The target is a No apical meristem-associated C-terminal domain-containing protein from Arachis hypogaea.

Target sequence: MSEDFSERKSSVVKKLSLMEDIKNVREKELMDREKEREMDMQILNADTSTMSEKRRALHEIACEKIIAKWFT

Starting nanobody binder, numbered sequentially along the chain: EVQLVESGGGVVQPGGSLRLSCAASGSIDRIFAMAWYRQAPGKQRELVALITSLGSIKSADSVKGRFTISRVNAKDTVYLQMNSLRPEDTALYYCYMLLKSRGEVGDYWGQGTLVTVSS

All structures and outcomes here are computed predictions about the binding interface, not measurements.

## Mutant 1

Problem: The binder's Phe32, in CDR1, packs against target Leu44, Cys63 and Ile67. Its Val105, in CDR3, contacts target Met41, Leu44 and Asn45. Does mutating phenylalanine 32 to tryptophan and valine 105 to isoleucine leave predicted affinity intact?

Solution: No, predicted affinity drops, and no reliable binding pose emerges. Both side chains grow and may crowd the interface, but their effects cannot be separated.

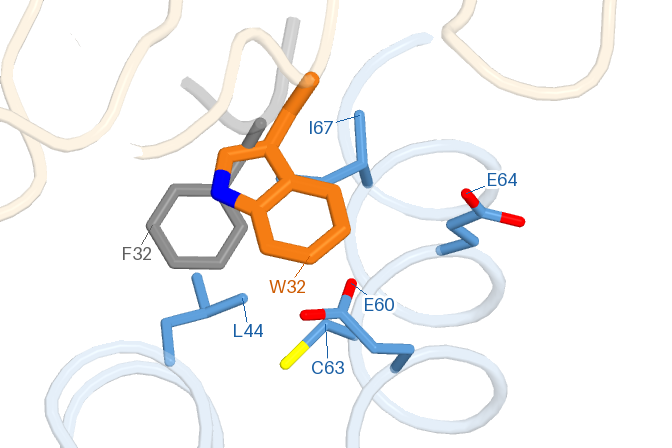
Phenylalanine 32 to tryptophan near target Leu44, Cys63 and Ile67, with the old side chain gray, the new one orange and target residues blue. Here and below, any dashes link polar atoms that lie close in one sampled model; some don't hold up in repeat predictions, and the text doesn't count them.

## Mutant 2

Problem: The binder's Thr52, in CDR2, touches and hydrogen-bonds to target Glu64. Should mutating threonine 52 to asparagine give worse predicted binding than the parent sequence, the best design so far?

Solution: Yes, it should bind worse. The pose is uncertain, but asparagine's longer amide may fit poorly where a short hydroxyl meets the glutamate.

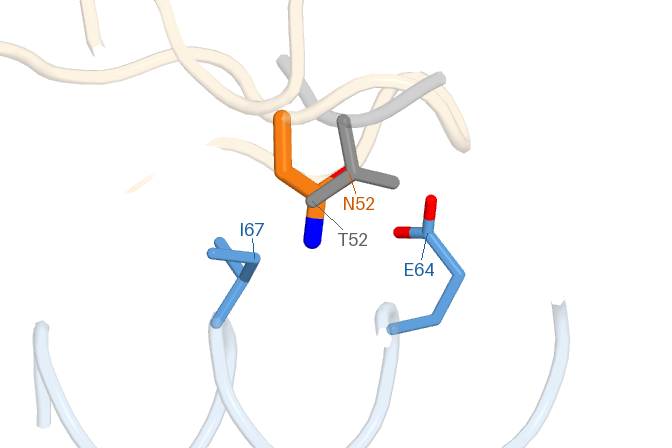
Threonine 52 to asparagine, with target Glu64 and Ile67.

## Mutant 3

Problem: The binder's Phe32 rests on target Leu44, Cys63 and Ile67. Is predicted binding tighter or looser after mutating phenylalanine 32 to tyrosine?

Solution: Looser, by prediction. Only a hydroxyl is added, and without a dependable pose, contacts cannot explain the loss in this parent sequence.

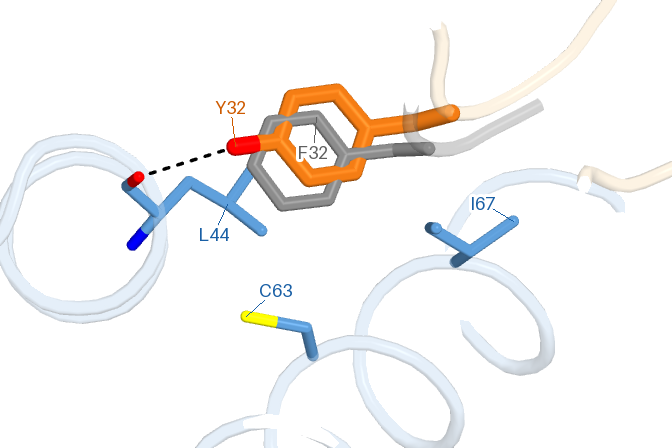
Phenylalanine 32 to tyrosine, with target Leu44, Cys63 and Ile67.

## Mutant 4

Problem: The binder's Leu50 and Tyr96 both lie against target Phe71. Does predicted affinity survive mutating leucine 50 to isoleucine and tyrosine 96 to lysine?

Solution: No, computed affinity falls, and the binder's placement is unclear. Altered branching, a new charge or both could spoil the hydrophobic seat for Phe71.

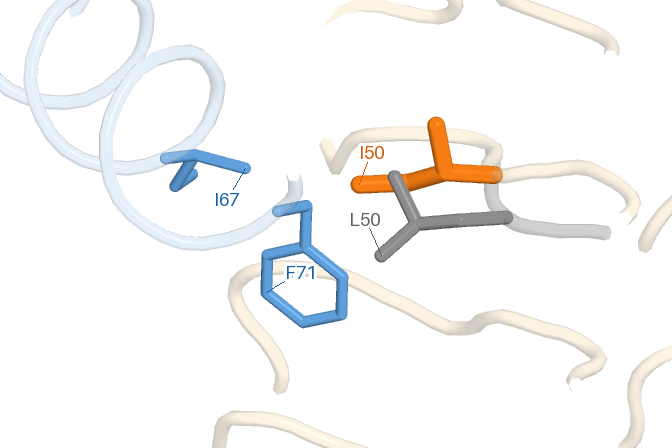
Leucine 50 to isoleucine, with target Ile67 and Phe71.

## Mutant 5

Problem: The binder's Leu50 touches target Phe71. If we are choosing designs to keep, should we expect worse binding from mutating leucine 50 to phenylalanine?

Solution: Yes, it is predicted to be worse than the parent sequence, with no trustworthy pose. Aromatic rings often pack well together, but this site may prefer leucine's shape.

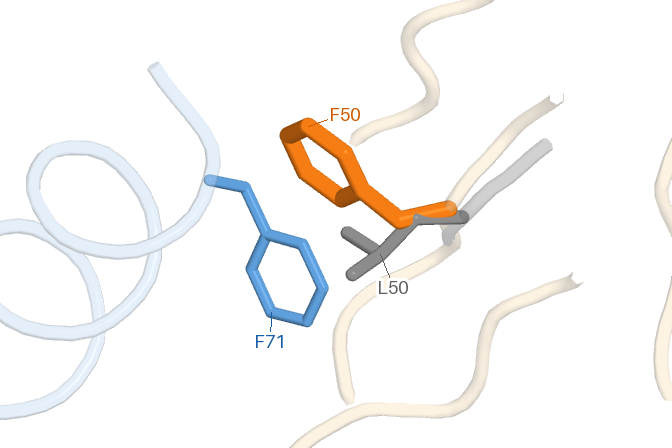
Leucine 50 to phenylalanine, with target Phe71.

## Mutant 6

Problem: The ring of binder Phe32 covers target Leu44, Cys63 and Ile67. Do we expect tighter or looser binding after mutating phenylalanine 32 to isoleucine?

Solution: Looser binding is predicted, and the pose is unresolved. Isoleucine is hydrophobic too, but may not span this patch as a flat ring does.

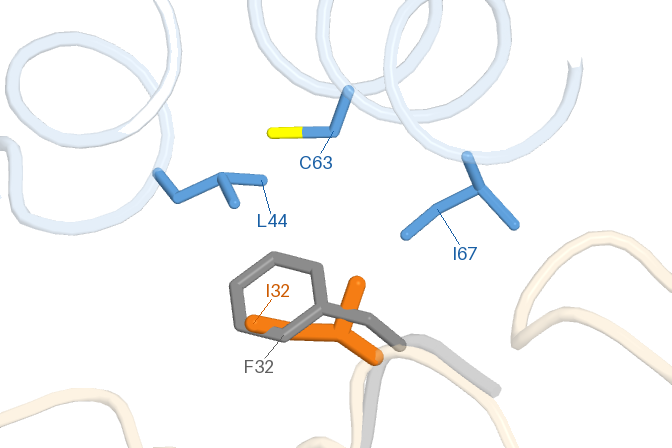
Phenylalanine 32 to isoleucine, with target Leu44, Cys63 and Ile67.

## Mutant 7

Problem: The binder's Lys58, in CDR2, leans on target Phe71 and hydrogen-bonds to its backbone. Does mutating lysine 58 to serine preserve predicted affinity?

Solution: No, predicted affinity declines. No convincing complex is modelled, but serine is probably too short to reach that backbone.

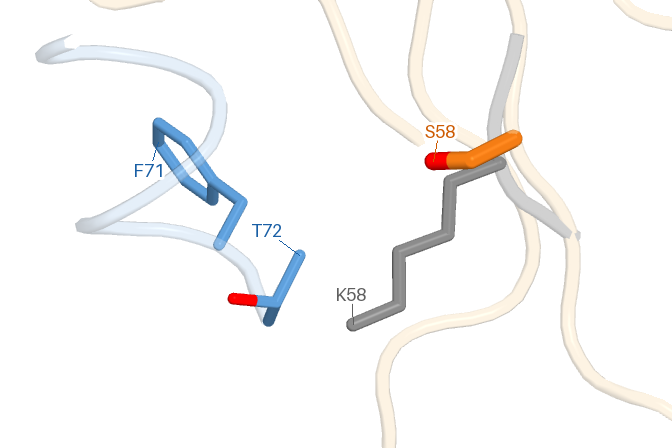
Lysine 58 to serine, with target Phe71 and Thr72.

## Mutant 8

Problem: The binder's Ser56, in CDR2, hydrogen-bonds to target Glu64. Should mutating serine 56 to tryptophan make predicted binding worse than the parent sequence's?

Solution: No, it should bind better. Trp56 gives up the hydrogen bond and packs against target Ala68. Meanwhile, Glu64 gains hydrogen bonds from the binder's Ser53 side chain and the backbones of Ser53 and Leu54. The ring probably buries more hydrophobic surface while the loop keeps the glutamate satisfied. This mutant becomes the parent sequence.

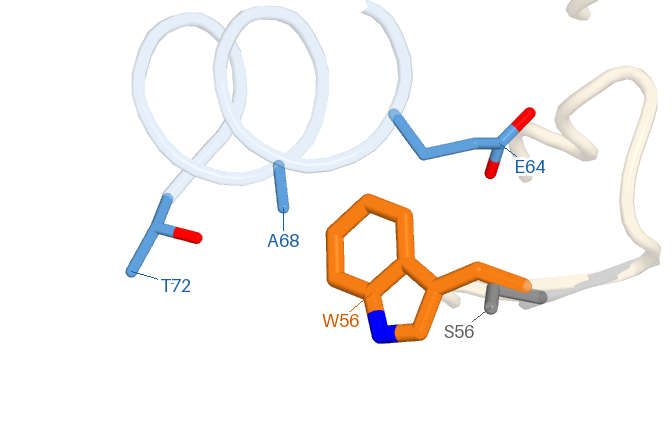
Serine 56 to tryptophan, with target Glu64, Ala68 and Thr72.

## Mutant 9

Problem: The binder's Tyr96, at the base of CDR3, contacts target Phe71. Is modelled binding tighter or looser after mutating tyrosine 96 to leucine?

Solution: Much looser in the prediction, with no reliable pose. Since the mutant containing Lys96 also fares poorly, Phe71 may need an aromatic partner here.

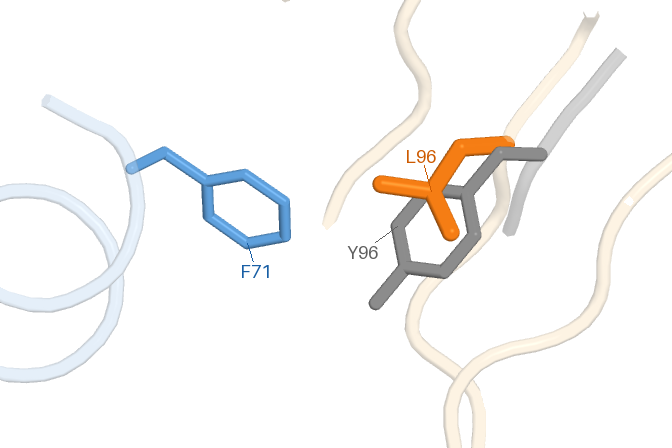
Tyrosine 96 to leucine, with target Phe71.

## Mutant 10

Problem: The binder's Thr52 now touches target Ile67 while hydrogen-bonding to Glu64. Does mutating threonine 52 to histidine leave predicted affinity intact?

Solution: No, predicted affinity drops sharply. The pose is again uncertain, though this result and the one for asparagine suggest little room for larger side chains.

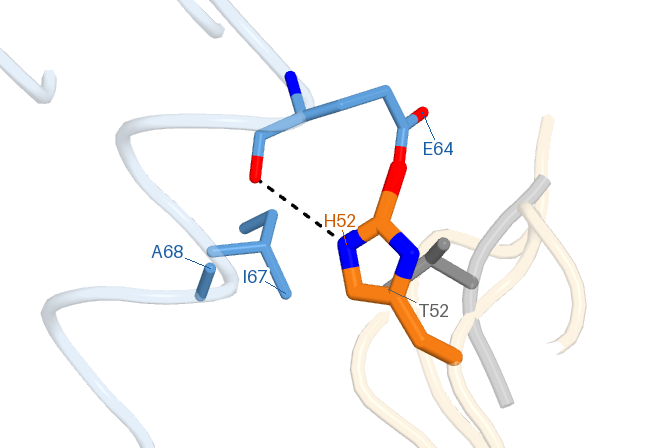
Threonine 52 to histidine, with target Glu64, Ile67 and Ala68.

## Mutant 11

Problem: The binder's Ser53 hydrogen-bonds to target Glu64 through both side chain and backbone. Should we expect worse binding after mutating serine 53 to arginine?

Solution: No, it is predicted to bind better. Arg53 keeps the backbone bond and trades the side-chain bond for a salt bridge with target Glu60. Its length and positive charge likely suit this acidic stretch of helix. This mutant becomes the parent sequence.

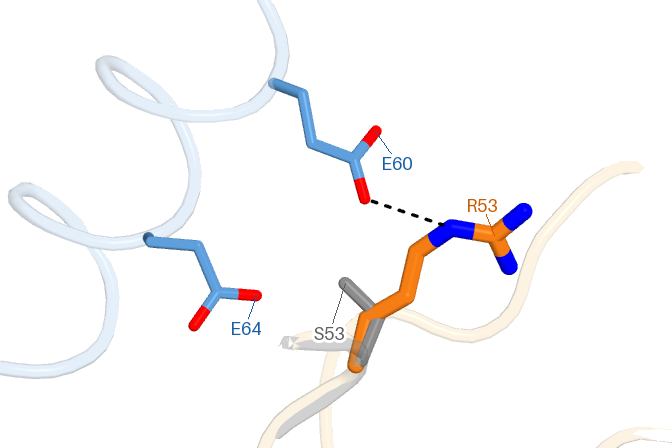
Serine 53 to arginine, with target Glu60 and Glu64.

## Mutant 12

Problem: The binder's Arg30, in CDR1, now forms a salt bridge with target Glu60, and its Thr52 contacts target Glu64 and Ile67. Is predicted binding tighter or looser after mutating arginine 30 to methionine and threonine 52 to arginine?

Solution: Far looser, as computed. Met30 makes no lasting contact. Arg52 forms a salt bridge with Glu64 and touches target Ile67 and Ala68, but binder residues 53 and 54 lose their backbone bonds to Glu64. The bulky arginine may displace the loop, although losing Arg30 could also matter.

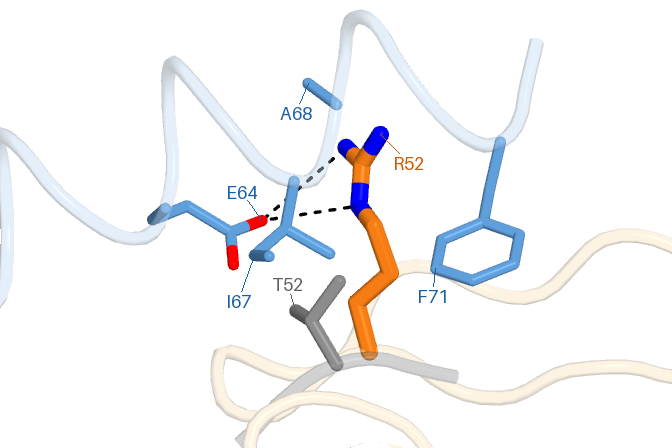
Threonine 52 to arginine, with target Glu64, Ile67, Ala68 and Phe71.

## Mutant 13

Problem: The binder's Leu50 sits against target Phe71. Does predicted affinity hold after mutating leucine 50 to glycine?

Solution: No, predicted affinity falls steeply. Gly50 hardly reaches Phe71, which now meets the binder's Ala33, Ala35 and Leu47 and loses its packing with Tyr96 and its hydrogen bond with Lys58. Leucine apparently holds the target's ring in position for these partners.

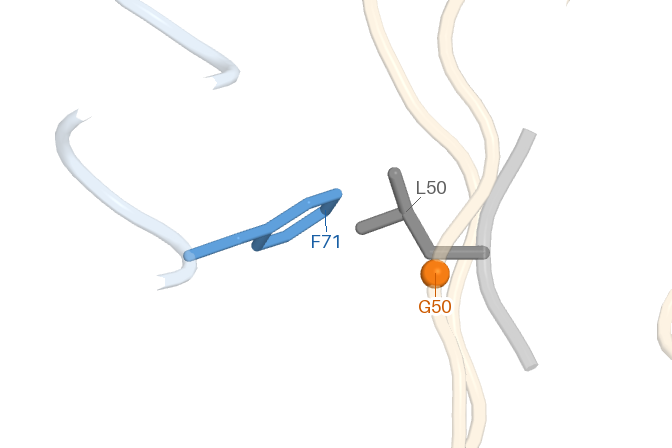
Leucine 50 to glycine, with target Phe71.

## Mutant 14

Problem: The binder's Thr52 contacts target Glu64 and Ile67. Its Lys100, in CDR3, touches target Asn45 and hydrogen-bonds to the backbones of Asn45 and Ala46. Should mutating threonine 52 to serine and lysine 100 to leucine worsen predicted binding?

Solution: No, this mutant should bind better. Ser52 keeps the hydrogen bond to Glu64, and the binder's Trp56 takes over the contact with Ile67. Leu100 only grazes target Leu44 and Asn45. Removing threonine's methyl may make room for the tryptophan, but neither mutation can be credited alone. Both enter the parent sequence.

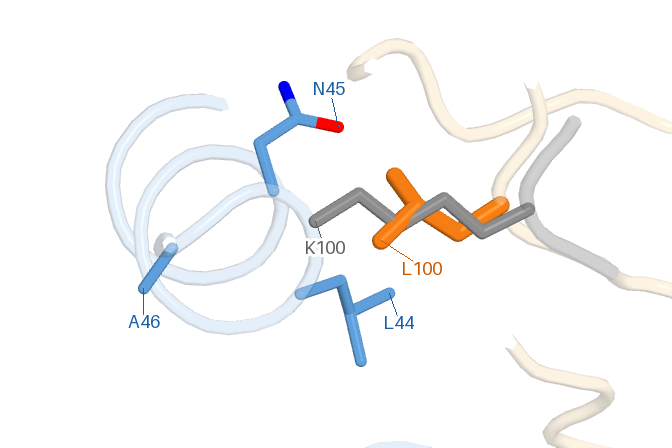
Lysine 100 to leucine, with target Leu44, Asn45 and Ala46.

## Mutant 15

Problem: The binder's Phe32 still packs against target Leu44, Cys63 and Ile67. In this parent sequence, is predicted binding tighter or looser after mutating phenylalanine 32 to tyrosine?

Solution: Neither, really: predicted binding is about the same. Tyr32 retains the packing and adds a hydrogen bond to the Leu44 backbone, which may just repay the cost of taking its hydroxyl out of water. The contrast with mutant 3 suggests that tolerance depends on the surrounding sequence. Phe32 stays.

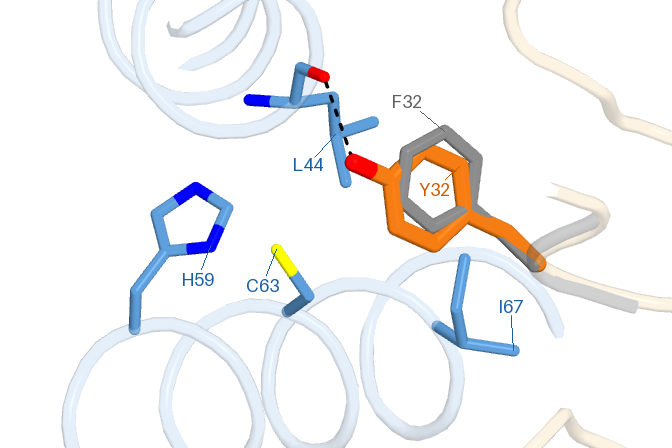
Phenylalanine 32 to tyrosine, with target Leu44, His59, Cys63 and Ile67.

## Mutant 16

Problem: The binder's Leu50 contacts target Phe71. Does mutating leucine 50 to tryptophan leave computed affinity intact?

Solution: No, computed affinity drops. Trp50 reaches target Ile67, Ala68 and Phe71, but the binder's Trp56 loses Ile67 and Ala68, and its Lys58 loses the bond to Phe71. The two tryptophans seem to compete for one surface.

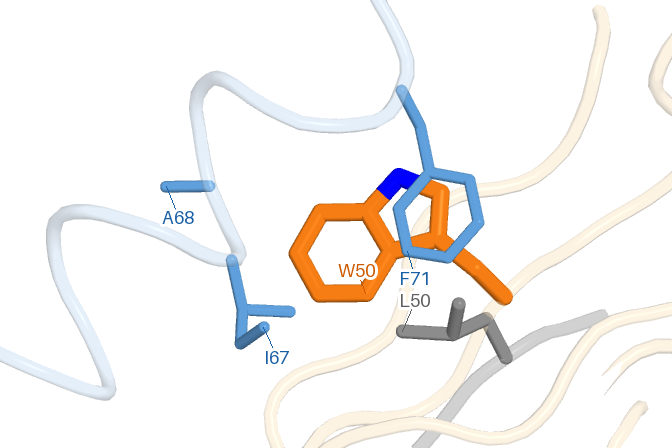
Leucine 50 to tryptophan, with target Ile67, Ala68 and Phe71.

## Mutant 17

Problem: The binder's Arg53 forms a salt bridge with target Glu60, and its Leu54 packs against target Glu60 and Glu64. Should we expect worse binding after mutating arginine 53 to leucine and leucine 54 to arginine?

Solution: Yes, it is predicted to be worse than the parent sequence. Leu53 touches Glu60, Arg54 takes over the salt bridge, and both backbone bonds to Glu64 remain. The contacts are too similar to explain the loss.

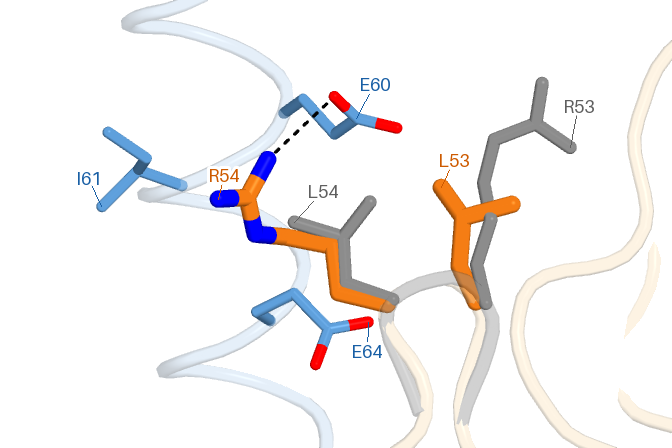
Arginine 53 to leucine and leucine 54 to arginine, with target Glu60, Ile61 and Glu64.

## Mutant 18

Problem: The binder's Leu50 touches target Phe71, while its Leu54 lies on target Glu60 and Glu64. Is predicted binding tighter or looser after mutating leucine 50 to lysine and leucine 54 to tyrosine?

Solution: Much looser, by prediction. Lys50 contacts Phe71 and bonds to the backbone of target Trp70. Tyr54 bonds to Glu60 and spreads onto target Cys63 and Ile67. However, binder residues 52, 53 and 54 lose their hydrogen bonds to Glu64, and Lys58 loses its bond to Phe71. Either mutation could have shifted the loop.

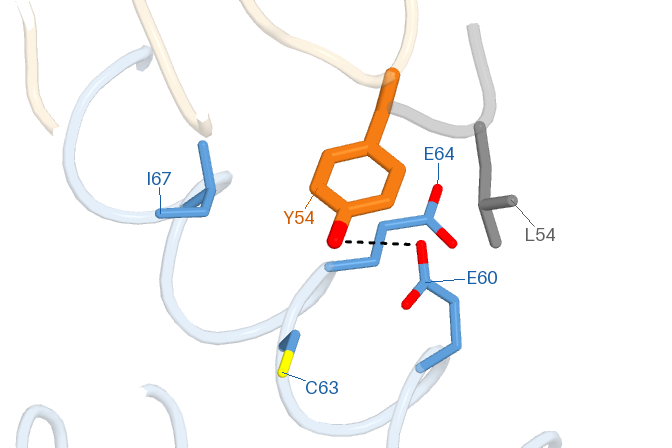
Leucine 54 to tyrosine, with target Glu60, Cys63, Glu64 and Ile67.

## Mutant 19

Problem: The binder's Lys58 hydrogen-bonds to the backbone of target Phe71. Does mutating lysine 58 to tyrosine preserve predicted affinity?

Solution: No, predicted affinity decreases. Tyr58 loses that bond and only brushes target Thr72, which the binder's Trp56 now also touches. Like serine, tyrosine probably cannot replace a long, flexible donor at the end of the target's helix.

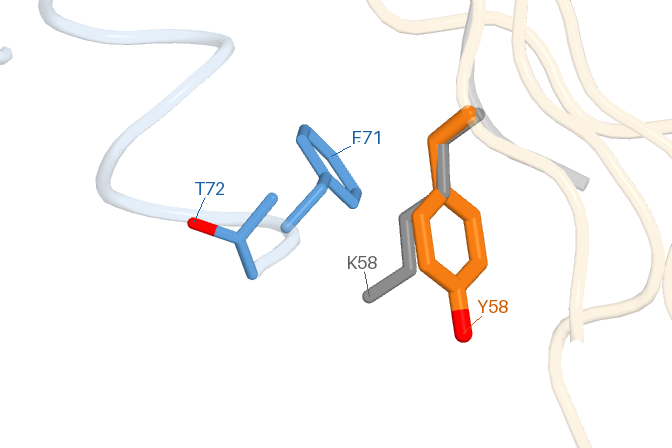
Lysine 58 to tyrosine, with target Phe71 and Thr72.

## The best design

Mutant 14 is the best overall, carrying Ser52, Arg53, Trp56 and Leu100. It is predicted to bind far better than the starting nanobody, with moderate confidence in the modelled interface.

Final sequence: EVQLVESGGGVVQPGGSLRLSCAASGSIDRIFAMAWYRQAPGKQRELVALISRLGWIKSADSVKGRFTISRVNAKDTVYLQMNSLRPEDTALYYCYMLLLSRGEVGDYWGQGTLVTVSS

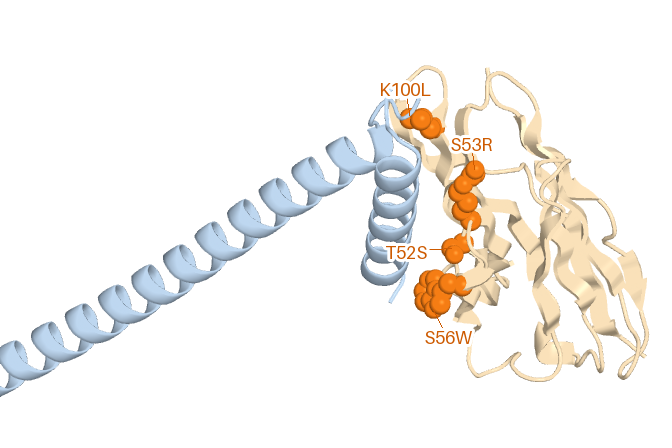
The whole final complex, with the target pale blue, the binder pale orange and side chains that differ from the start as orange spheres.

## What this target wants

Against the target's acidic Glu60 and Glu64, the predictions favor a small hydroxyl residue at binder position 52, arginine at 53 and leucine at 54, with the loop's backbone hydrogen-bonding to Glu64.

For the target's hydrophobic surface, they favor tryptophan at binder position 56, covering Ile67, Ala68 and Phe71, and phenylalanine at 32, against Leu44, Cys63 and Ile67. Tyrosine at 32 is tolerated only in the improved sequence. Target Phe71 is best served by binder Leu50 and Tyr96, with Lys58 bonding to its backbone.

The binder's Leu98 on target Trp70, Val105 on target Met41, Leu44 and Asn45, and Arg30, now bonded to target Thr48, complete the interface, though none is tested alone. Binder position 100 can do without its lysine, at least alongside Ser52.

The predictions argue against enlarging binder residue 52, replacing Leu50 or Lys58, removing the ring at 32 or 96, and accepting new contacts at the cost of the hydrogen bonds to target Glu64 and Phe71.